# An antibody Fv against a DUF2087 domain

The target was a DUF2087 domain-containing protein from Dermacoccaceae, possibly just one domain of it: MTTPLERIVRREPRLATFVHDGRLTRIPRRPAVAAKLYAATAAELTPEVTMSETEINNLLRPIWSDVSTLRRALVDHGHLRRSADGSRYERSDSTGG

The starting heavy and light variable domains were: VH: EVQLLESGGDLIQPGGSLRLSCAASGVTLSDYLMSWVRQAPGKGLEWVSIIYRSGRTYYADSVKGRFTISRDNSKNTLYLQMHSLRAEDTAVYYCARVNVGLVMDVWGKGTTVTVSS VL: DIVMTQSPSFLSASVGDRVTITCRASQGILDFLAWYQQKPGKAPKLLIQAANKLQSGVPSRFSGSGSGTEFTLTISSLQPEDFATYYCQQYDDYPFTFGQGTKVEIK

Backbone model:
Amino acid sequence: MTTPLERIVRREPRLATFVHDGRLTRIPRRPAVAAKLYAATAAELTPEVTMSETEINNLLRPIWSDVSTLRRALVDHGHLRRSADGSRYERSDSTGG
Amino acid sequence: EVQLLESGGDLIQPGGSLRLSCAASGVTLSDYLMSWVRQAPGKGLEWVSIIYRSGRTYYADSVKGRFTISRDNSKNTLYLQMHSLRAEDTAVYYCARVNVGLVMDVWGKGTTVTVSS
Amino acid sequence: DIVMTQSPSFLSASVGDRVTITCRASQGILDFLAWYQQKPGKAPKLLIQAANKLQSGVPSRFSGSGSGTEFTLTISSLQPEDFATYYCQQYDDYPFTFGQGTKVEIK
């Protein structure tokens, strides 16, 4: 079974420099590299499915230990839409592929 | 079809203030990052500013402290508030939609700002 | 700031010609480079992102190549509607910056 992070690096090989011992060591500082991480992460999410915050966190936890920061970055970069009360999440664009 | 339409460009004296608007149709602006780019007469393109969905912003050094990018999601409109205008701010100002890869994939038609005595 | 330098600044060509425009970055930007086309009195139009990824609806005669500091835009067979000014733009780091442009005119 490939891990989410292994699939992310396969989608975006330049992210390999941020992976050590199967773990993401930091969020890239360069805006375009970070955008690649967020796009590859969003591709792990099921399109057109509404998820709870717990469901999103469980999908993100294998990728980055600070789950809430990663989740908020996906919203901020336009990959996730969040309901007004914060209880529901869904992918906000067609980035699958 | 996605359309971006800028307005608010005018002739103004140095030191003046002006607010540009960018109305969007066929797209929900709150789903995207948005940017302003300007072009002085007969010159090339110059990036001005970007705004993220959270409200996080970045500016070119030439406008930092004088210009403020903002948006009103209820009106589906992007703004550029300009203060302390200078002659070198004379340009056509374009708003642009920024895709998840950080490139500007949809552009408005532009609005002209002329700063002259 | 990352300085983008295009060459040539001006190019005269005939319909059917192969046209190559070069863009050089003052530091490595990987493949975080976009190409835009702008016709007189019009807004720019995105042609290519990520150095070589052609945008939907852009004719296949346009192609991009390069990485690091040296990039090219190629038009394999110039058409009448291709007479325009072309800009490269890096988006590796803020502030984002454009080249000065290359104006392609009919010979």

The site had two sides. One displayed Arg14, Arg30 and Lys36 around a small nonpolar patch at Pro31, Ala32, Val33 and Ala35. The other ran from a helix end at Asp76 and His77, through a loop, to Arg81 on a strand.

All structures here were modeled, so every effect on binding is a prediction. Numbering is sequential along each chain. Residues labeled heavy or light are the antibody's, and the rest are the target's. Each candidate was compared with the parent sequence, the best design up to that point.

## The charged contacts

We begin with light Asp31Lys and light Lys53Gly. The aspartate had formed a salt bridge with Arg14, while the lysine had no steady contact. Under these mutations, predicted affinity moved sharply downward, and no reliable pose emerged. Placing a positive charge opposite Arg14 was the likelier cause, although neither mutation was tested alone.

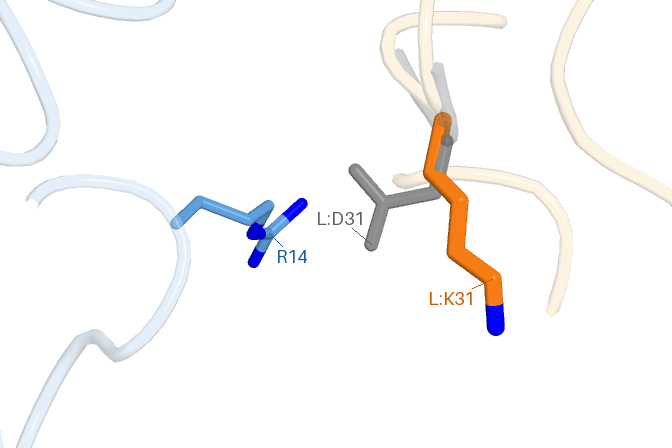
Light Asp31Lys near Arg14, with the old side chain gray, the new one orange and the target blue. In every panel, a dashed line is a polar contact in that particular model; some don't hold up in repeat predictions, and the text doesn't count them.

Next came heavy Arg53Met and heavy Arg56Thr. The first arginine had hydrogen-bonded to the backbone of Val75 and Leu80 and lain against Val75, Asp76 and Gly78; the second had paired with Asp76. As a result, predicted affinity was lost. Methionine still met Asp76 and Gly78, but threonine only grazed Asp76, and heavy Asp31 lost its salt bridge to Arg81. The missing charge pairs plausibly contributed.

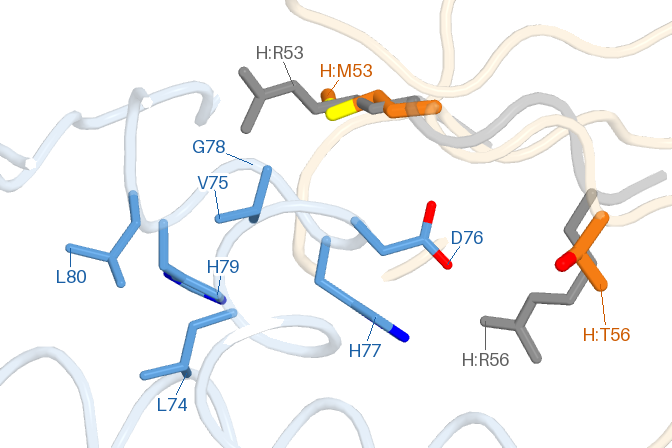
Heavy Arg53Met and Arg56Thr beside the target stretch from Leu74 to Leu80.

Heavy Asp31Trp and heavy Arg53Trp replaced the partner of Arg81 and that same backbone-binding arginine. The predicted consequence for complex formation was a large loss. The complex could not be modeled with confidence, perhaps because two bulky rings crowded a polar surface.

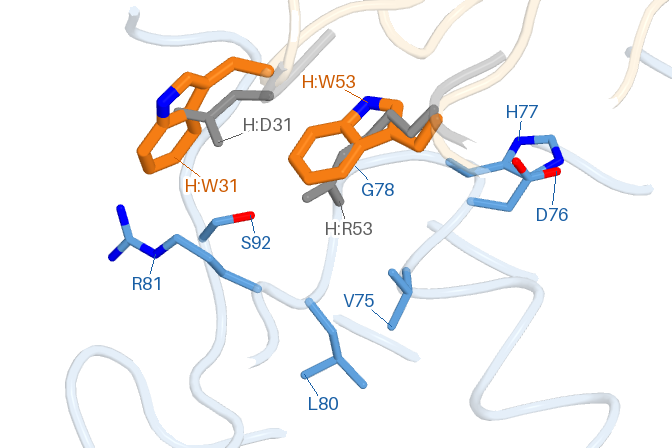
Heavy Asp31Trp and Arg53Trp near Asp76, Leu80 and Arg81.

Light Tyr91Arg and light Asp92Asn changed a ring resting on Ala32 and an acid paired with Arg30. The computed binding outlook was strongly negative, with no dependable pose. Together they made the loop more positive, which probably suited this basic face poorly.

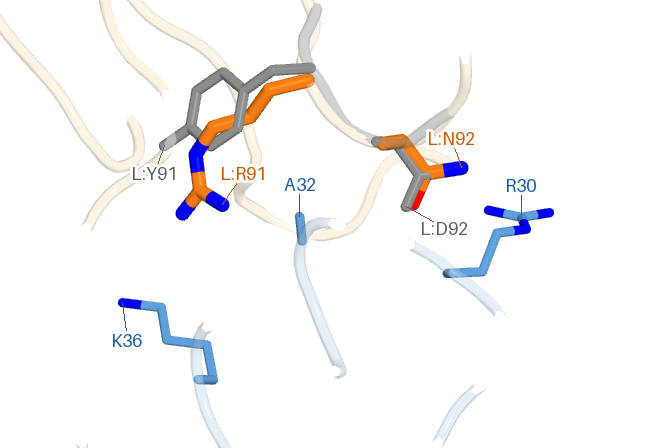
Light Tyr91Arg and Asp92Asn, laid onto the parent's pose, near Arg30, Ala32 and Lys36.

Light Asp92Tyr, on its own, also replaced the acid paired with Arg30. Under this mutation, predicted affinity moved upward, and the candidate became the parent sequence. The tyrosine lay against Arg30, while light Tyr91 eased away from Ala32. An aromatic ring can cover an arginine's flat guanidinium group and aliphatic stem, which may have been worth more than the salt bridge.

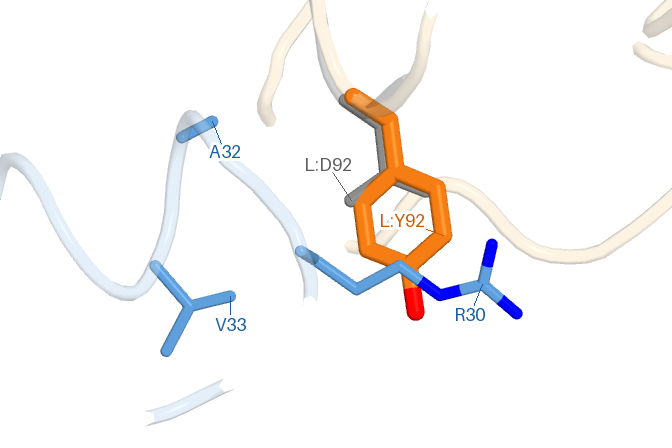
Light Asp92Tyr near Arg30, Ala32 and Val33.

## Around Asp76 and His77

Heavy Arg53His was combined with light Tyr94Met. The arginine had reached the backbone of Val75 and Leu80, and the tyrosine had covered Pro31. With this pair, much predicted affinity was lost, and the pose became uncertain. Both sides of the interface had changed, so neither mutation could take the blame alone.

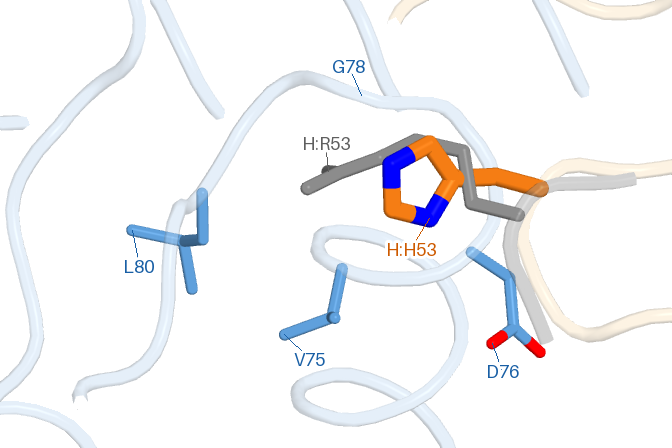
Heavy Arg53His near Val75, Asp76, Gly78 and Leu80.

Heavy Ser54His replaced a serine that held Asp76 through both side-chain and backbone hydrogen bonds. For complex formation, the prediction was a large loss. Histidine touched Val75 and Asp76 and kept the backbone bond, but the side-chain bond was gone. A small hydroxyl apparently served this carboxylate much better than a ring did.

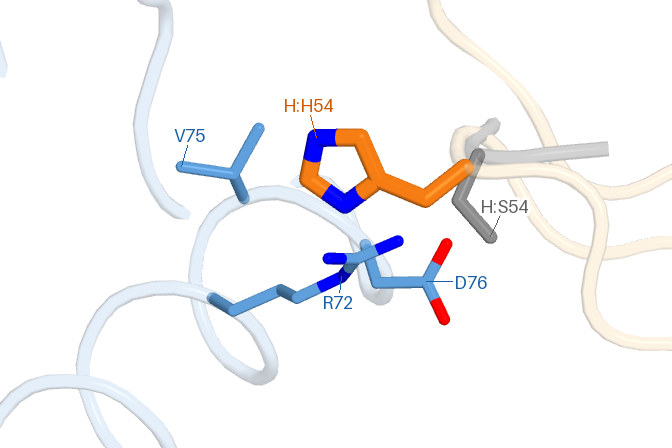
Heavy Ser54His near Arg72, Val75 and Asp76.

Heavy Tyr32Phe and light Tyr91Phe each removed a hydroxyl, from tyrosines that only brushed Thr95 and Ala32 respectively. The predicted outlook for binding was strongly negative. Heavy Phe32 had no steady contact, and light Phe91 still brushed Ala32. Elsewhere, light Asp93 and light Phe96 reached Pro31, while heavy Ser54 sat less snugly on Asp76. These small shifts did not explain so large a drop.

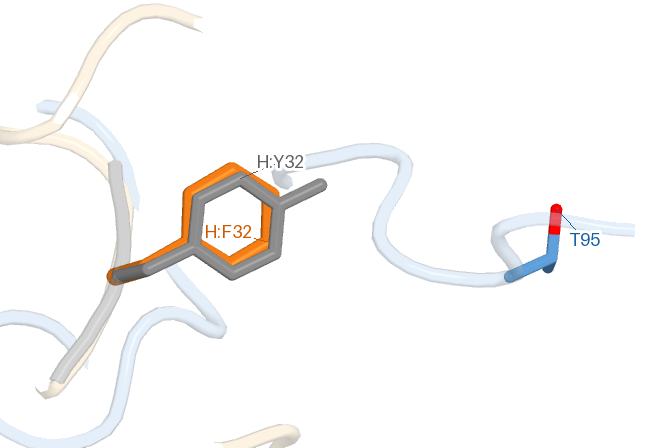
Heavy Tyr32Phe near Thr95.

Heavy Leu33Glu put an acid in place of a leucine lying against His77. Under it, modeled affinity fell steeply, and no trustworthy pose remained. The glutamate presumably gave up a nonpolar contact while bringing negative charge close to Asp76.

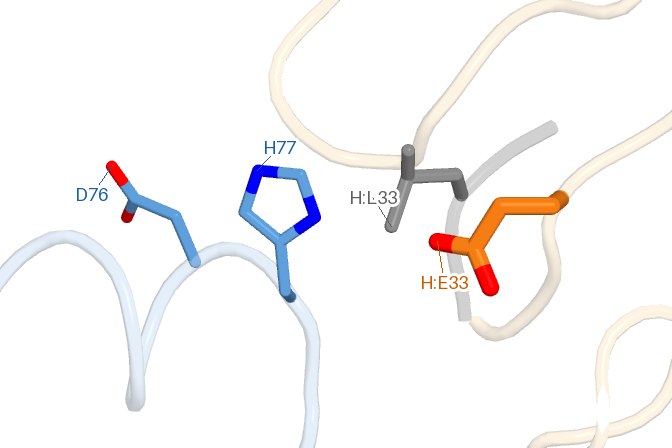
Heavy Leu33Glu near Asp76 and His77.

## The Pro31 patch and the rim

Heavy Leu102Ile reshaped a side chain that had spanned Pro31 and Ala35. As a result, some predicted affinity was lost. Isoleucine kept only Ala35, although light Tyr91 settled back onto Ala32. Since the two residues are isomers, shape was the likely issue: isoleucine branches closer to the backbone.

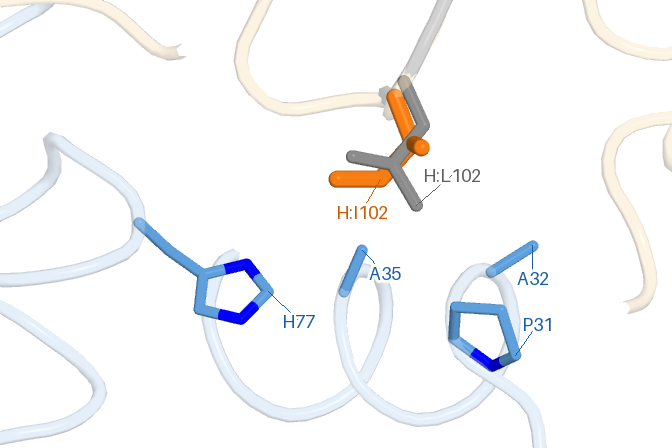
Heavy Leu102Ile near Pro31, Ala32, Ala35 and His77.

Light Gln49His and light Tyr91Gly altered a framework residue that skimmed Gly96 and Gly97, and the ring that skimmed Ala32. Their computed consequence for the complex was a loss. Histidine made no steady contact, and glycine stayed marginally in touch with Ala32. The contacts said little, though the ring may have supported neighboring loops.

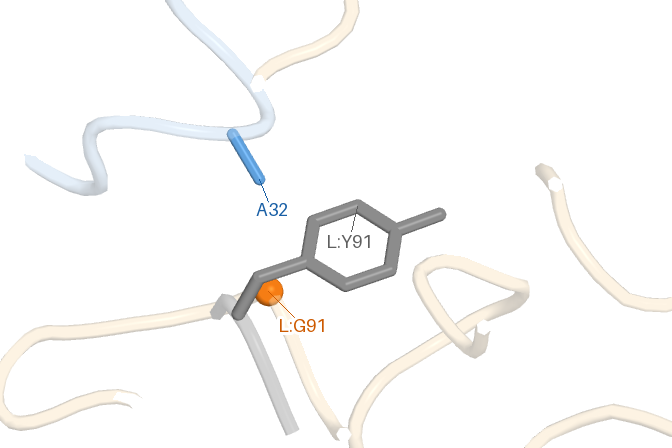
Light Tyr91Gly near Ala32.

Light Gln49Leu changed only that glutamine beside Gly96 and Gly97. The predicted binding outlook was about neutral, and the parent sequence stayed. Leucine had no lasting contact, which suggested that the glutamine's faint touch mattered little.

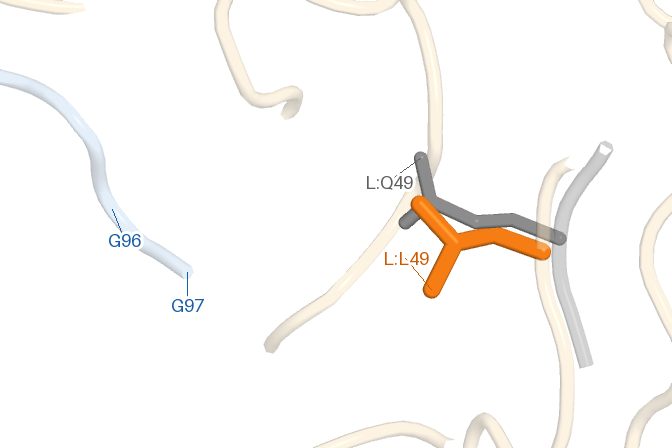
Light Gln49Leu near Gly96 and Gly97.

Light Tyr91Trp and light Tyr94Phe varied the rings beside Ala32 and on Pro31. Under these mutations, predicted affinity dropped sharply, with no convincing pose. Both positions remained aromatic, so either the added bulk or a missing hydroxyl may have mattered.

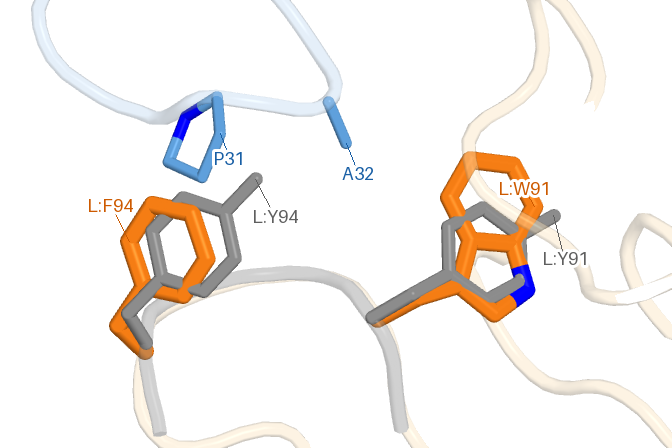
Light Tyr91Trp and Tyr94Phe near Pro31 and Ala32.

## The heavy loops and the Lys36 helix

Heavy Arg53Leu came with heavy Val100Thr. The arginine had bonded to the backbone of Val75 and Leu80, and the valine had rested on His79. As a result of the pair, predicted affinity was gained, and both entered the parent sequence. Leucine lay against Asp76, with a new hydrogen bond between their backbones, while threonine kept the His79 contact. The loop may have seated better, but the credit could not be divided. Because the earlier replacements at heavy 53 also came with partners, no clean ranking of side chains emerged there.

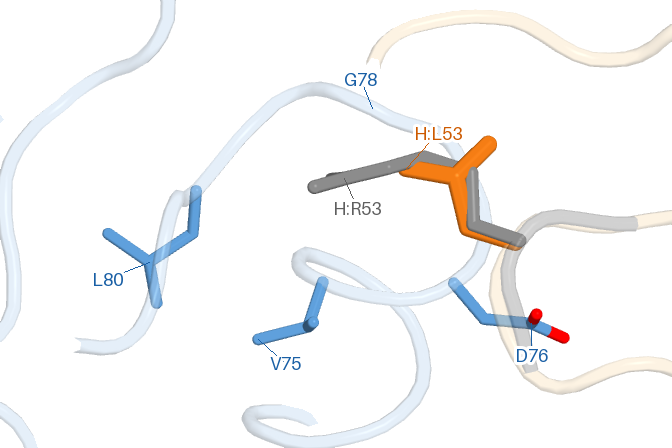
Heavy Arg53Leu near Val75, Asp76, Gly78 and Leu80.

Heavy Gly101Asp and heavy Asp105Glu changed two residues without steady target contacts. The predicted consequence for complex formation was a gain, and both were carried forward. The new aspartate formed a salt bridge with Lys36, while the glutamate made no steady contact. That bridge was the natural explanation, though it was never tested in isolation.

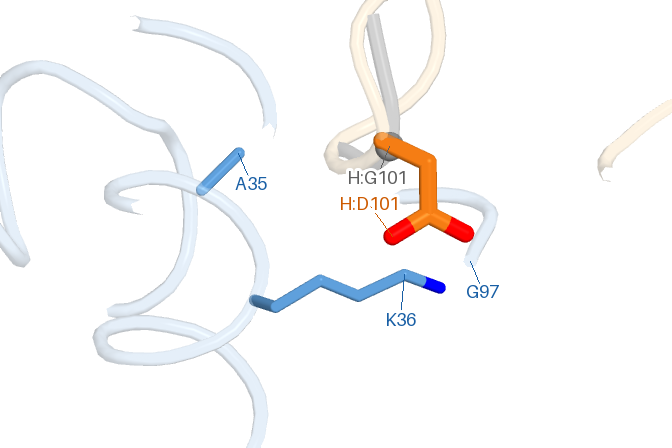
Heavy Gly101Asp near Ala35, Lys36 and Gly97.

Light Phe32Tyr was paired with light Asp93Met. The phenylalanine had nestled among Arg14, Ala32, Val33 and Lys36, and the aspartate by now formed a salt bridge with Arg30. The modeled binding outlook was strongly negative. Tyrosine traded packing on Arg14 for a hydrogen bond, and methionine touched Arg30 without balancing its charge. Losing the acid beside Arg30 could have been costly, as could the added hydroxyl.

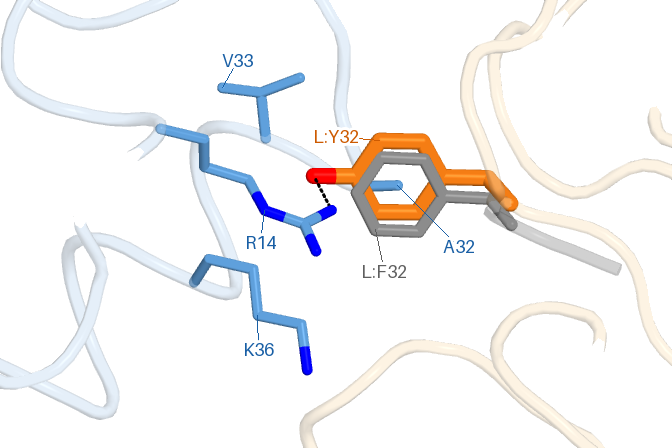
Light Phe32Tyr among Arg14, Ala32, Val33 and Lys36.

Heavy Tyr32Phe returned with heavy Leu102Val. The tyrosine had no steady contact, and the leucine covered Pro31 and Ala35. Under this pair, predicted affinity moved downward. Phenylalanine reached Ser94 and Thr95, and light Tyr91 met Ala32, but valine scarcely touched the leucine's two partners. It was probably too short, although the other mutation may have contributed.

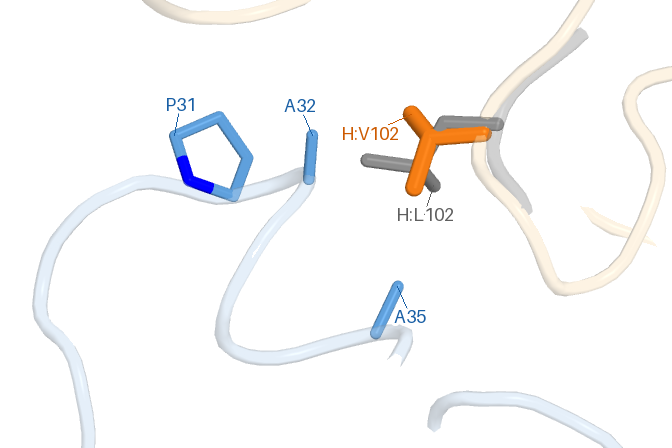
Heavy Leu102Val near Pro31, Ala32 and Ala35.

Heavy Leu102Ile and light Phe32Gly changed the leucine on Pro31 and Ala35 and the ring between Arg14 and Lys36. As a result, affinity was predicted to be lost. Isoleucine kept both contacts this time, but glycine only grazed Ala32. Lys36 switched from heavy Asp101 to light Asp31, and heavy Arg56 lost a hydrogen bond to His77. New packing by light Leu30 on Arg14 and heavy Thr100 on Gly78 apparently did not make up for the changes.

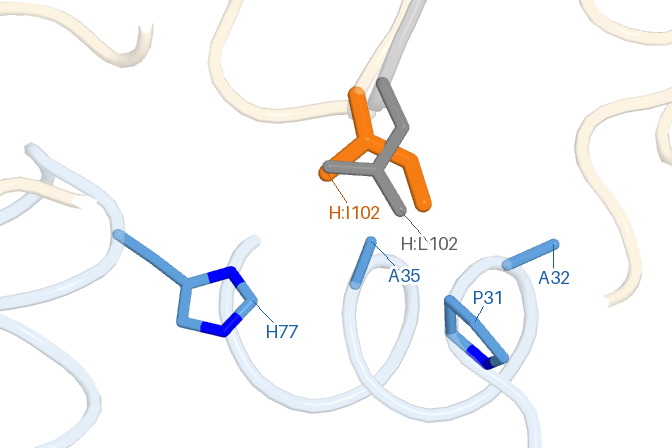
Heavy Leu102Ile near Pro31, Ala32, Ala35 and His77.

## The whole interface

The best design carried light Asp92Tyr and heavy Arg53Leu, Val100Thr, Gly101Asp and Asp105Glu. It was predicted to bind far better than the start, with a confidently modeled interface.

Its sequences were: VH: EVQLLESGGDLIQPGGSLRLSCAASGVTLSDYLMSWVRQAPGKGLEWVSIIYLSGRTYYADSVKGRFTISRDNSKNTLYLQMHSLRAEDTAVYYCARVNTDLVMEVWGKGTTVTVSS VL: DIVMTQSPSFLSASVGDRVTITCRASQGILDFLAWYQQKPGKAPKLLIQAANKLQSGVPSRFSGSGSGTEFTLTISSLQPEDFATYYCQQYYDYPFTFGQGTKVEIK

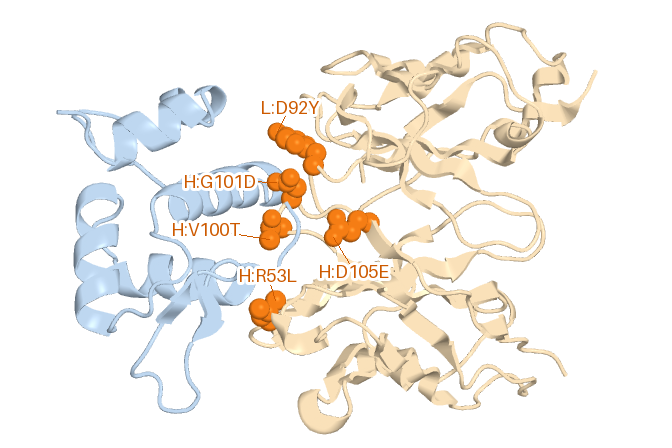
The final complex, with the target pale blue, the antibody pale orange and side chains that differ from the start as orange spheres.

So what did this target want? On its basic side, the predictions favored acids at light 31 for Arg14, light 93 for Arg30 and heavy 101 for Lys36, along with a tyrosine at light 92 lying against Arg30. For the nonpolar patch, they favored leucine at heavy 102, phenylalanine at light 32 and tyrosine at light 94.

On the other side, they favored a small hydroxyl at heavy 54 and an arginine at heavy 56 for Asp76, leucine at heavy 33 for His77, and an acid at heavy 31 for Arg81. Leucine at heavy 53 and threonine at heavy 100 were favored as a pair.

The predictions argued against positive charge facing the basic side, an acid at heavy 33, a ring at heavy 54 and beta-branched residues at heavy 102. Light Tyr91 also seemed worth keeping despite its faint contact, since every candidate that changed it fared worse, though always alongside another mutation. The firmest lessons came from the single mutations, at light 92 and heavy 33, 54 and 102.